Designing a nanobody against a DUF1541 protein

Our target is a DUF1541 domain-containing protein from Piscibacillus halophilus.

Target sequence: MPTYPVGSNAISQADHMGGMMENVEVTIVAAYETTAYATTYTSTNTGITIEEHKWIVQEEFLDVGEGKLEKGTKVHTNAEDMKGMKDTIHNIDFSLSTTVYMVNFNLPNGRKVTNHKWVVEEELESLE

Starting nanobody, numbered sequentially along the chain: EVQLVESGGGLVQAGGSLRLSCVASGIPVSMLMVAWYRQPPGNERDWVATIYGEKLAYADSVKGRFTVSRDNAKNTLYLQMNSLEPEDTATYYCWDVFLDIWGQGTLVTVSS

Structure prediction before any mutation:
């Protein structure tokens, strides 16, 4: 049973998207138990190397099997959780075996984000 | 409402310089990852340069000639374009990666 059931609300303290997800109410859309990785890669859309990008899950890497990937491993993904990530090579920085959540939330400009991948359980707090 | 507005485009002779501005409203620019793109006439948008925090990146075609910068007090990003060539003729856009918003663009024409 996930700590935050699908359809429930929680508060994100994730430092993603330049801080736009800190102290933000999110709605839980999906929950999975897996290994989440922080990785370093270079975005194809911006040319910027993103260090310790959070998060890419085990299932999003090509040809890596089920074993935990160690720091310094180079892996390939064709997932596009963020624009510019598709077909990039990632260096593993660290991992966390936890529940990951797909969430909906509002950006500071009022626009809605749906099906955002990924926030880990450790980044969420209960409403209260 | 968050908006990005470019300005500073115009006609310039080859070898000349221009400085483009991208003014943000509704959010501090320090929170943004902003890329400059350009669209030459009849072509697709091409990436030019990006600024995010202290990180800078440039397309090979503009390295050494273009510089991006940010002025947090004016909530403005700049693209300084030096040693302009006719191939730099394009509409230039600023794009915020996190909010996925584009400015309306500013036209730069470099004559030979």
């Amino acid at each position: 049973m996930p700590t935050y059931p699908v359809g429930s609300n929680a508060i994100s303290q994730a430092d993603h998207m330049g801080g736009m997800m800190e102290n933000v109410e999110v709605t839980i859309v999906a929950a999975y138990e897996t290994t989440a990785y922080a990785t370093t890669y270079t975005s194809t859309n911006t040319g910027i190397t993103i260090e310790e990008h959070k998060w890419i899950v085990q299932e999003e890497f090509l040809d890596v099997g089920e074993g935990k990937l160690e720091k310094g491993t180079k892996v390939h993904t064709n997932a596009e959780d963020m624009k510019g990530m598709k077909d990039t090579i990632h260096n593993i920085d660290f991992s966390l075996s936890t529940t990951v959540y797909m969430v909906n939330f509002n950006l500071p400009n009022g626009r809605k984000v749906t099906n955002h991948k990924w926030v880990v359980e450790e980044e969420l707090e209960s409403l209260e | 409402e968050v908006q990005l507005v470019e300005s500073g485009g115009g006609l310039v002779q080859a070898g000349g310089s221009l400085r483009l501005s991208c003014v943000a409203s509704g959010i501090p620019v320090s929170m943004l990852m902003v890329a400059w793109y350009r669209q030459p006439p009849g072509n697709e948008r091409d990436w030019v340069a990006t600024i995010y925090g202290e990180k800078l990146a440039y397309a090979d075609s503009v390295k050494g000639r273009f510089t991006v910068s940010r002025d947090n007090a004016k909530n403005t990003l700049y693209l300084q374009m030096n040693s302009l060539e006719p191939e730099d003729t394009a509409t230039y856009y600023c794009w915020d990666v996190f909010l996925d918003i584009w400015g309306q663009g500013t036209l730069v024409t470099v004559s030979s």

Every structure and every shift in binding here comes from computation, not from measurement.

We begin with T50F, K55Y and I101T, and the result is a large predicted loss. In the starting nanobody, T50 and K55 of CDR2 rest against target I48 and hydrogen-bond to the target backbone at T46 and T49, respectively. I101, in CDR3, only grazes target R111. The variant cannot be placed reliably, but its aromatic rings may fit poorly where the polar side chains gripped backbone.

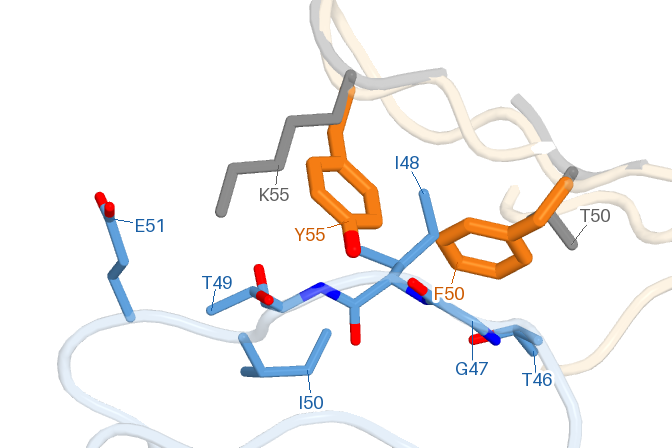
K55Y and T50F overlaid on the earlier pose near target T46, I48 and T49, with old side chains gray, new ones orange and target residues blue. Dashes in these pictures mark polar contacts in a single prediction; only those that persist from model to model count as bonds in the text.

Next, T50R, L99M and D100L rank far worse than the start, with no dependable pose. The original L99 in CDR3 lies against target M20 and L107, while the binder's D100 brushes target K83 and R111. Giving up the threonine's backbone bond or removing an acid near basic residues could each hurt.

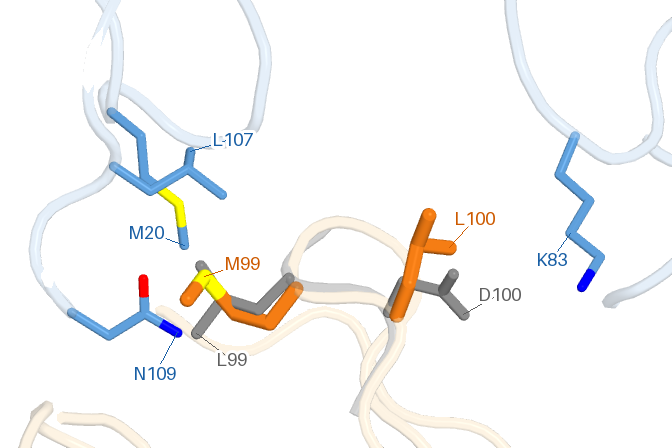
L99M and D100L overlaid on the earlier pose, near target M20, K83, L107 and N109.

With L32K, A57H and L99R, the design comes out far behind in the prediction. Before the change, L32 in CDR1 skims target M20, A57 in CDR2 sits against target G47 and I48, and L99 covers target M20 and L107. The new contacts are uncertain, though charged or bulky polar groups seem a poor match for these largely nonpolar surfaces.

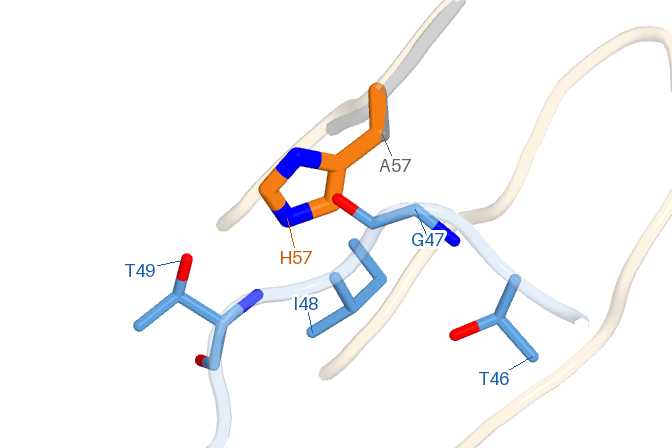
A57H overlaid on the earlier pose, beside target T46 through T49.

K55L, A57V and F98L also underperform badly in silico, leaving no trustworthy complex. Leucine cannot make the side-chain bond from K55 to the backbone of target T49. In CDR3, it also replaces a ring that spreads across target M17, G18, M20 and M82. Either change may matter, as may the extra bulk at binder position 57.

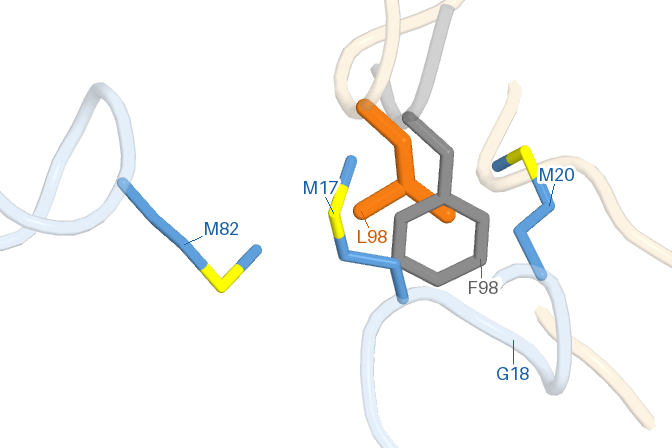
F98L among target M17, G18, M20 and M82.

Now V97Y alone gives a predicted gain. This CDR3 valine hardly reaches target T46, whereas tyrosine lies against target T46, M82 and K83 and hydrogen-bonds to the K83 backbone. The longer side chain appears to fill unused space and anchor itself with its hydroxyl. Nearby, the binder's L99 picks up target N109, and its W95 lets go of target N45. We carry V97Y forward.

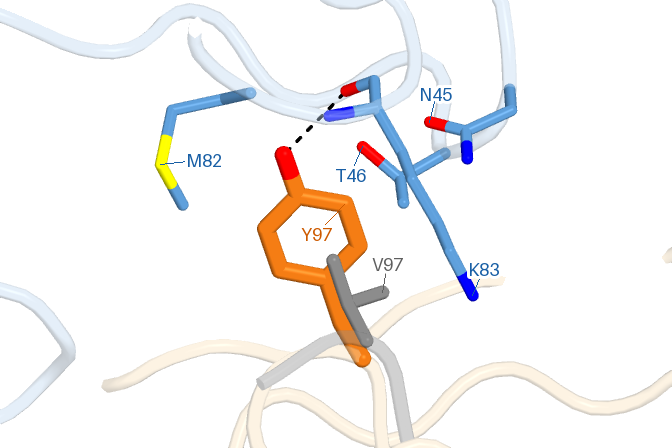
V97Y beside target N45, T46, M82 and K83.

On that background, L99M leaves the prediction about level. Methionine meets target M20, L107 and N109 just as leucine does. Its backbone adds a hydrogen bond to target R111, and the binder's M31 reaches target G19, but its K55 loses the bond to target T49. These changes may cancel, and we keep leucine.

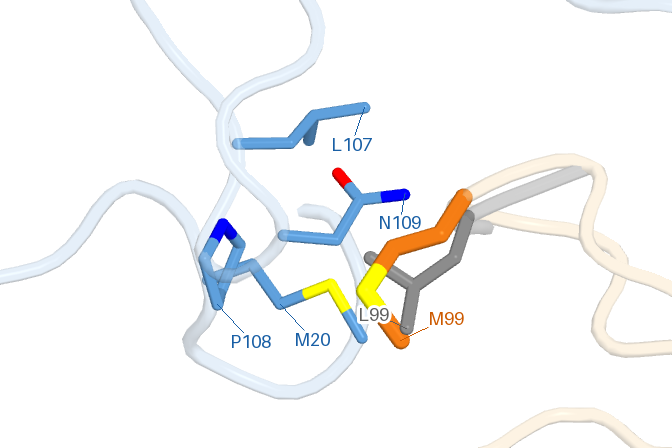
L99M beside target M20, L107, P108 and N109.

V34I ranks about the same as the best design so far. Neither side chain at this CDR1 position stays in contact with the target, which may be why an added carbon matters so little. Valine stays.

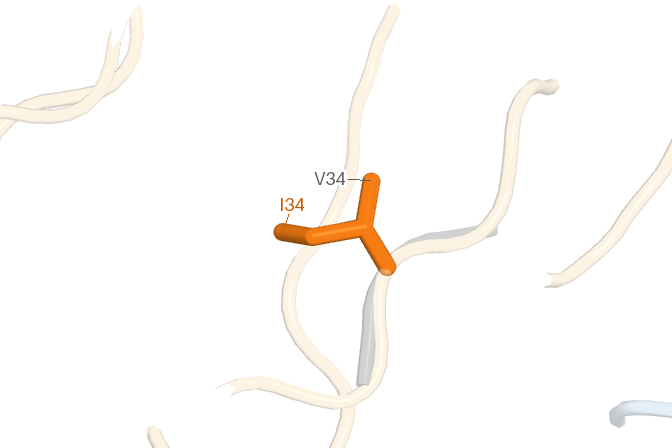
V34I, with no target residue near enough to draw.

The next step, M33I, K55T and L99N, brings a large predicted loss. In the best design so far, M33 of CDR1 touches target T46. Its K55 lies along target I48, bonds to the T49 backbone and forms a salt bridge with target E51. We have no reliable pose for the variant, but threonine lacks lysine's reach and charge, and asparagine probably suits target M20 and L107 less well than leucine.

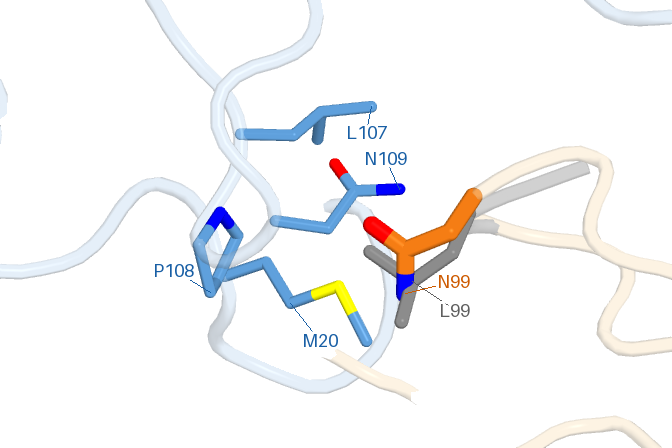
L99N overlaid on the earlier pose, near target M20, L107, P108 and N109.

K55N, Y97D and F98Y together rank far worse. The binder's N55 keeps target I48 but loses the T49 bond and the E51 salt bridge. Its D97 touches only target T46, giving up M82 and K83, while its Y98 still lies among target M17, M20 and M82. The shortened side chains look the likelier culprits, although this step cannot separate them.

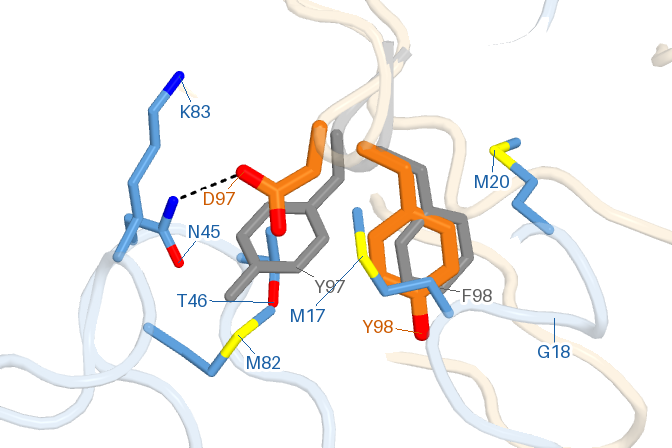
F98Y and Y97D near target M17, M20, T46, M82 and K83.

M33Y, Y97S and D100W fall far behind in the prediction, and the complex becomes uncertain. Serine is probably too short to reach the target K83 backbone as Y97 does. Tryptophan cannot replace the salt bridge from D100 to that same lysine, and a ring in place of M33 may crowd target T46.

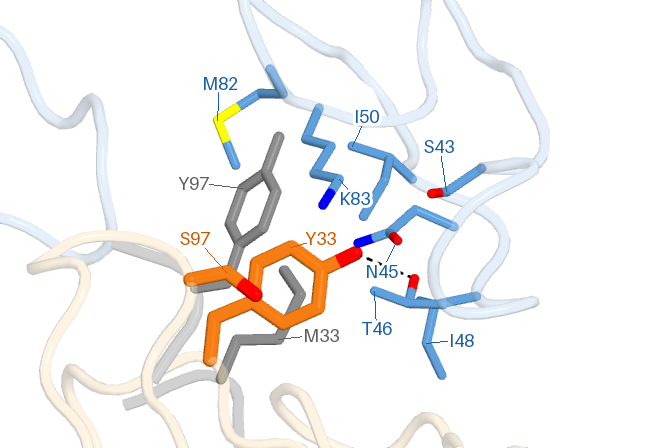
M33Y and Y97S near target T46, I48, M82 and K83.

Then L32S, F98Y and L99M outperform the best design so far in silico. The binder's S32 drops a faint contact with target M20. Its Y98 keeps target M17 and G18 and trades M20 for M82, while its M99 adds target P108 to M20, L107 and N109. Elsewhere, binder W95 regains target N45 and binder A57 loses target I48. CDR3 may now fit this methionine-rich surface better, but L99M alone was neutral, and no single mutation can claim the gain. We keep all three.

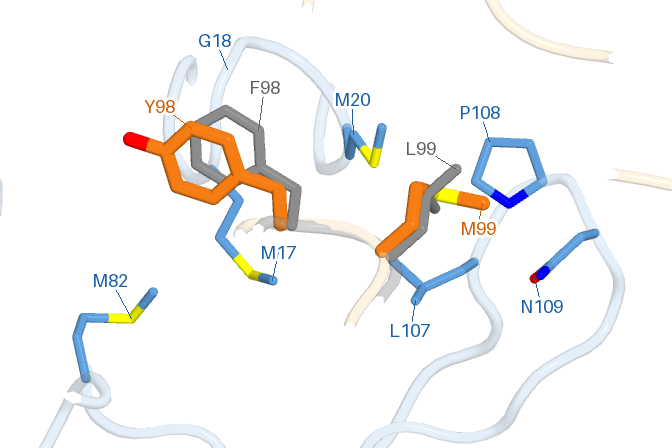
L99M and F98Y near target M17, G18, M20, M82, L107 and P108.

Y97H produces a predicted loss. Histidine keeps target T46 but loses the packing against target M82 and K83, along with the backbone bond. The binder's D100 now leans on target K83, which does not make up the difference. Because this mutation stands alone, it suggests that a polar ring is not enough here without tyrosine's reach.

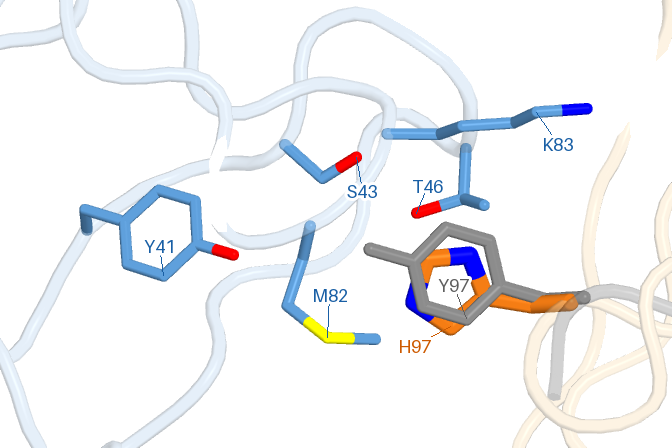
Y97H beside target Y41, S43, T46, M82 and K83.

Moving to CDR1, P28T, M31P and V34I come out ahead in the prediction. None of these positions holds a steady contact with the target before or after, and the only change elsewhere is that binder M33 leaves target I48. The contacts do not explain this gain. Relocating a proline might alter the loop's shape, but that is conjecture. All three join the best design so far.

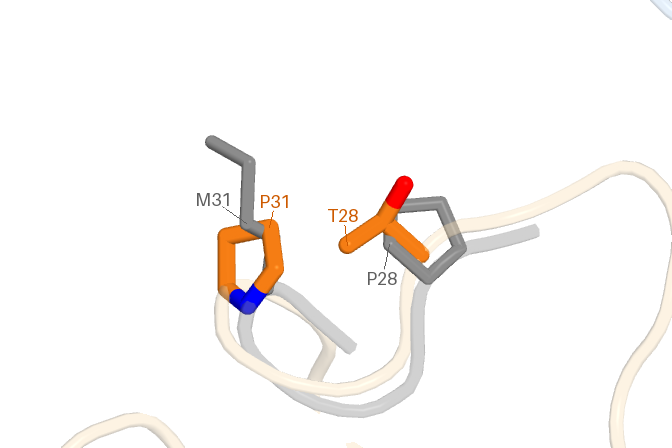
M31P and P28T, with no target residue near enough to draw.

Y98R ranks far worse, with no convincing pose. The tyrosine it replaces lies against target M17, G18 and M82. Methionines offer a good surface for an aromatic ring and little to compensate a charge, so arginine is plausibly a chemical mismatch.

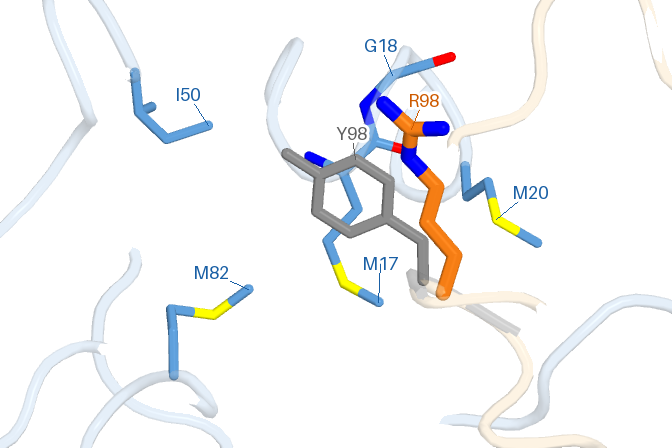
Y98R among target M17, G18, M20, I50 and M82.

A large predicted loss also follows K55Y, L56I and Y97F. The binder's L56, in CDR2, only brushes target I48, but its K55 and Y97 bond to the target backbone at T49 and K83. The variant's placement is unreliable, so we can only infer that disturbing both anchors is costly.

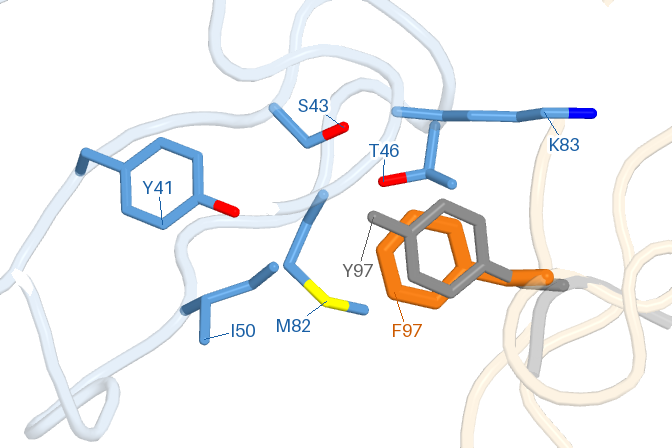
Y97F near target Y41, T46, M82 and K83.

A57V by itself underperforms in silico. Alanine touches target G47, and valine extends to target I48 as well. The binder's M33 also regains I48, while its framework residue W47 loses target N45. So added contact need not help. The branched side chain may be nudging the neighboring interface out of position.

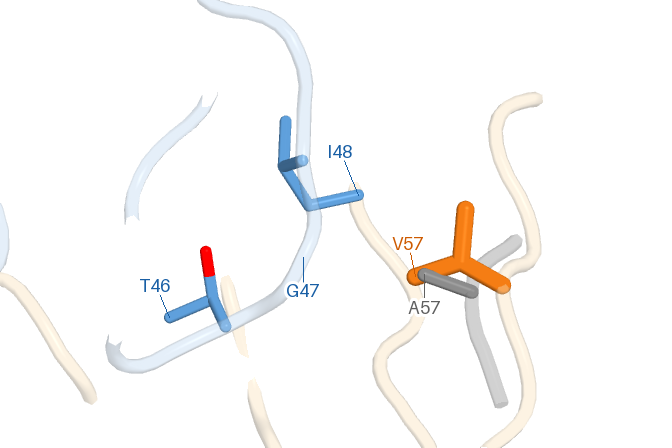
A57V beside target T46, G47 and I48.

Staying in CDR2, T50D, Y52W and A57W land far behind in the prediction. The original residues fit along target T46, G47 and I48, with binder Y52 against the isoleucine. No reliable complex emerges. Tryptophans may be too large for this close approach, and aspartate puts a charge where threonine both packs and bonds to backbone.

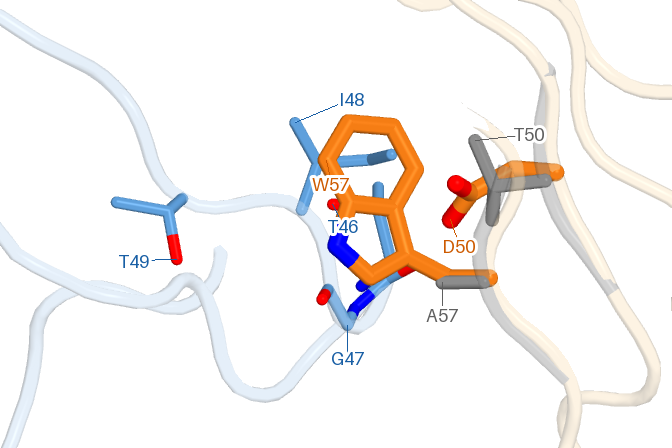
T50D and A57W overlaid on the earlier pose, beside target T46 through T49.

S32L, Y97F and Y98F rank far worse. The binder's F97 still lies against target T46, M82 and K83, but without a hydroxyl it loses the backbone bond. Its F98 keeps the tyrosine's contacts and adds target M20, which L32 grazes again, while its M99 loses target P108. With so much packing preserved, the missing bond is a plausible cause, though this step also undoes part of an earlier gain.

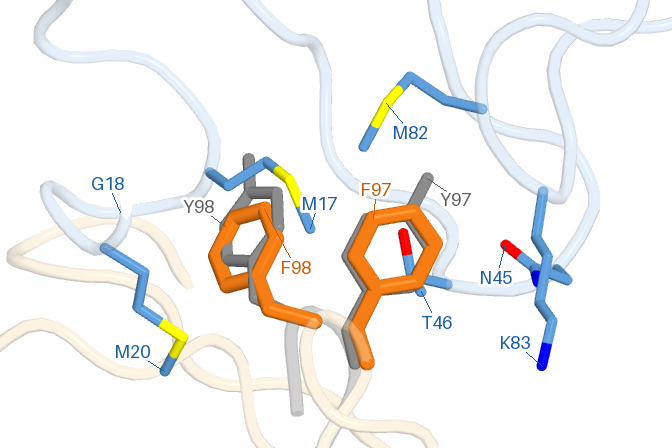
Y98F and Y97F near target M17, G18, M20, T46, M82 and K83.

The best design overall carries P28T, M31P, L32S, V34I, V97Y, F98Y and L99M. It ranks far better than the start, and its interface is predicted with confidence.

Final sequence: EVQLVESGGGLVQAGGSLRLSCVASGITVSPSMIAWYRQPPGNERDWVATIYGEKLAYADSVKGRFTVSRDNAKNTLYLQMNSLEPEDTATYYCWDYYMDIWGQGTLVTVSS

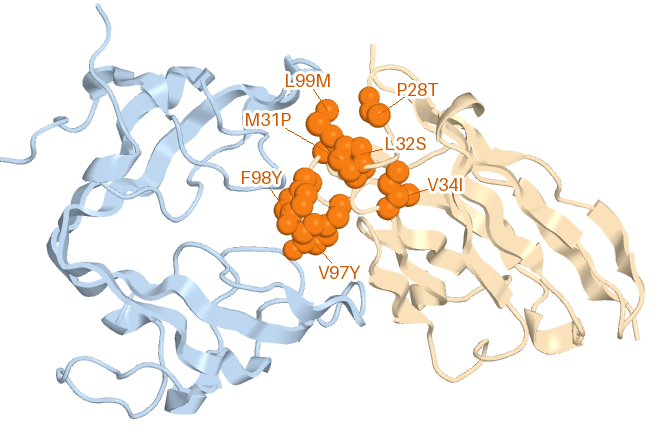
The whole final complex, with the target pale blue, the binder pale orange and side chains changed from the start as orange spheres.

So what does this target want? Along the target's N45 to T49 stretch, the predictions favor hydrogen bonds to backbone, supplied by the binder's framework Y37 and W47 and its CDR2 T50 and K55. Binder M33, Y52 and W95 add packing there, and position 57 does best as a small alanine. Every variant that replaces binder T50 or K55 ranks far worse, although those mutations always come with others.

In CDR3, the clearest predicted preference is tyrosine at 97, with a ring to meet target T46, M82 and K83 and a hydroxyl to reach the K83 backbone. Beside it, the predictions favor an aromatic residue at 98 against the target's methionines, a nonpolar methionine or leucine at 99 against target M20, and probably aspartate at 100 to pair with target K83 and R111. The CDR1 combination of T28, P31 and I34 is favored too, for reasons the contacts do not reveal.

What the predictions argue against is shortening binder residue 97, adding bulk at 57, putting a charge at 98 or, less certainly, at 99, and trading away the side chains that hold the target's backbone.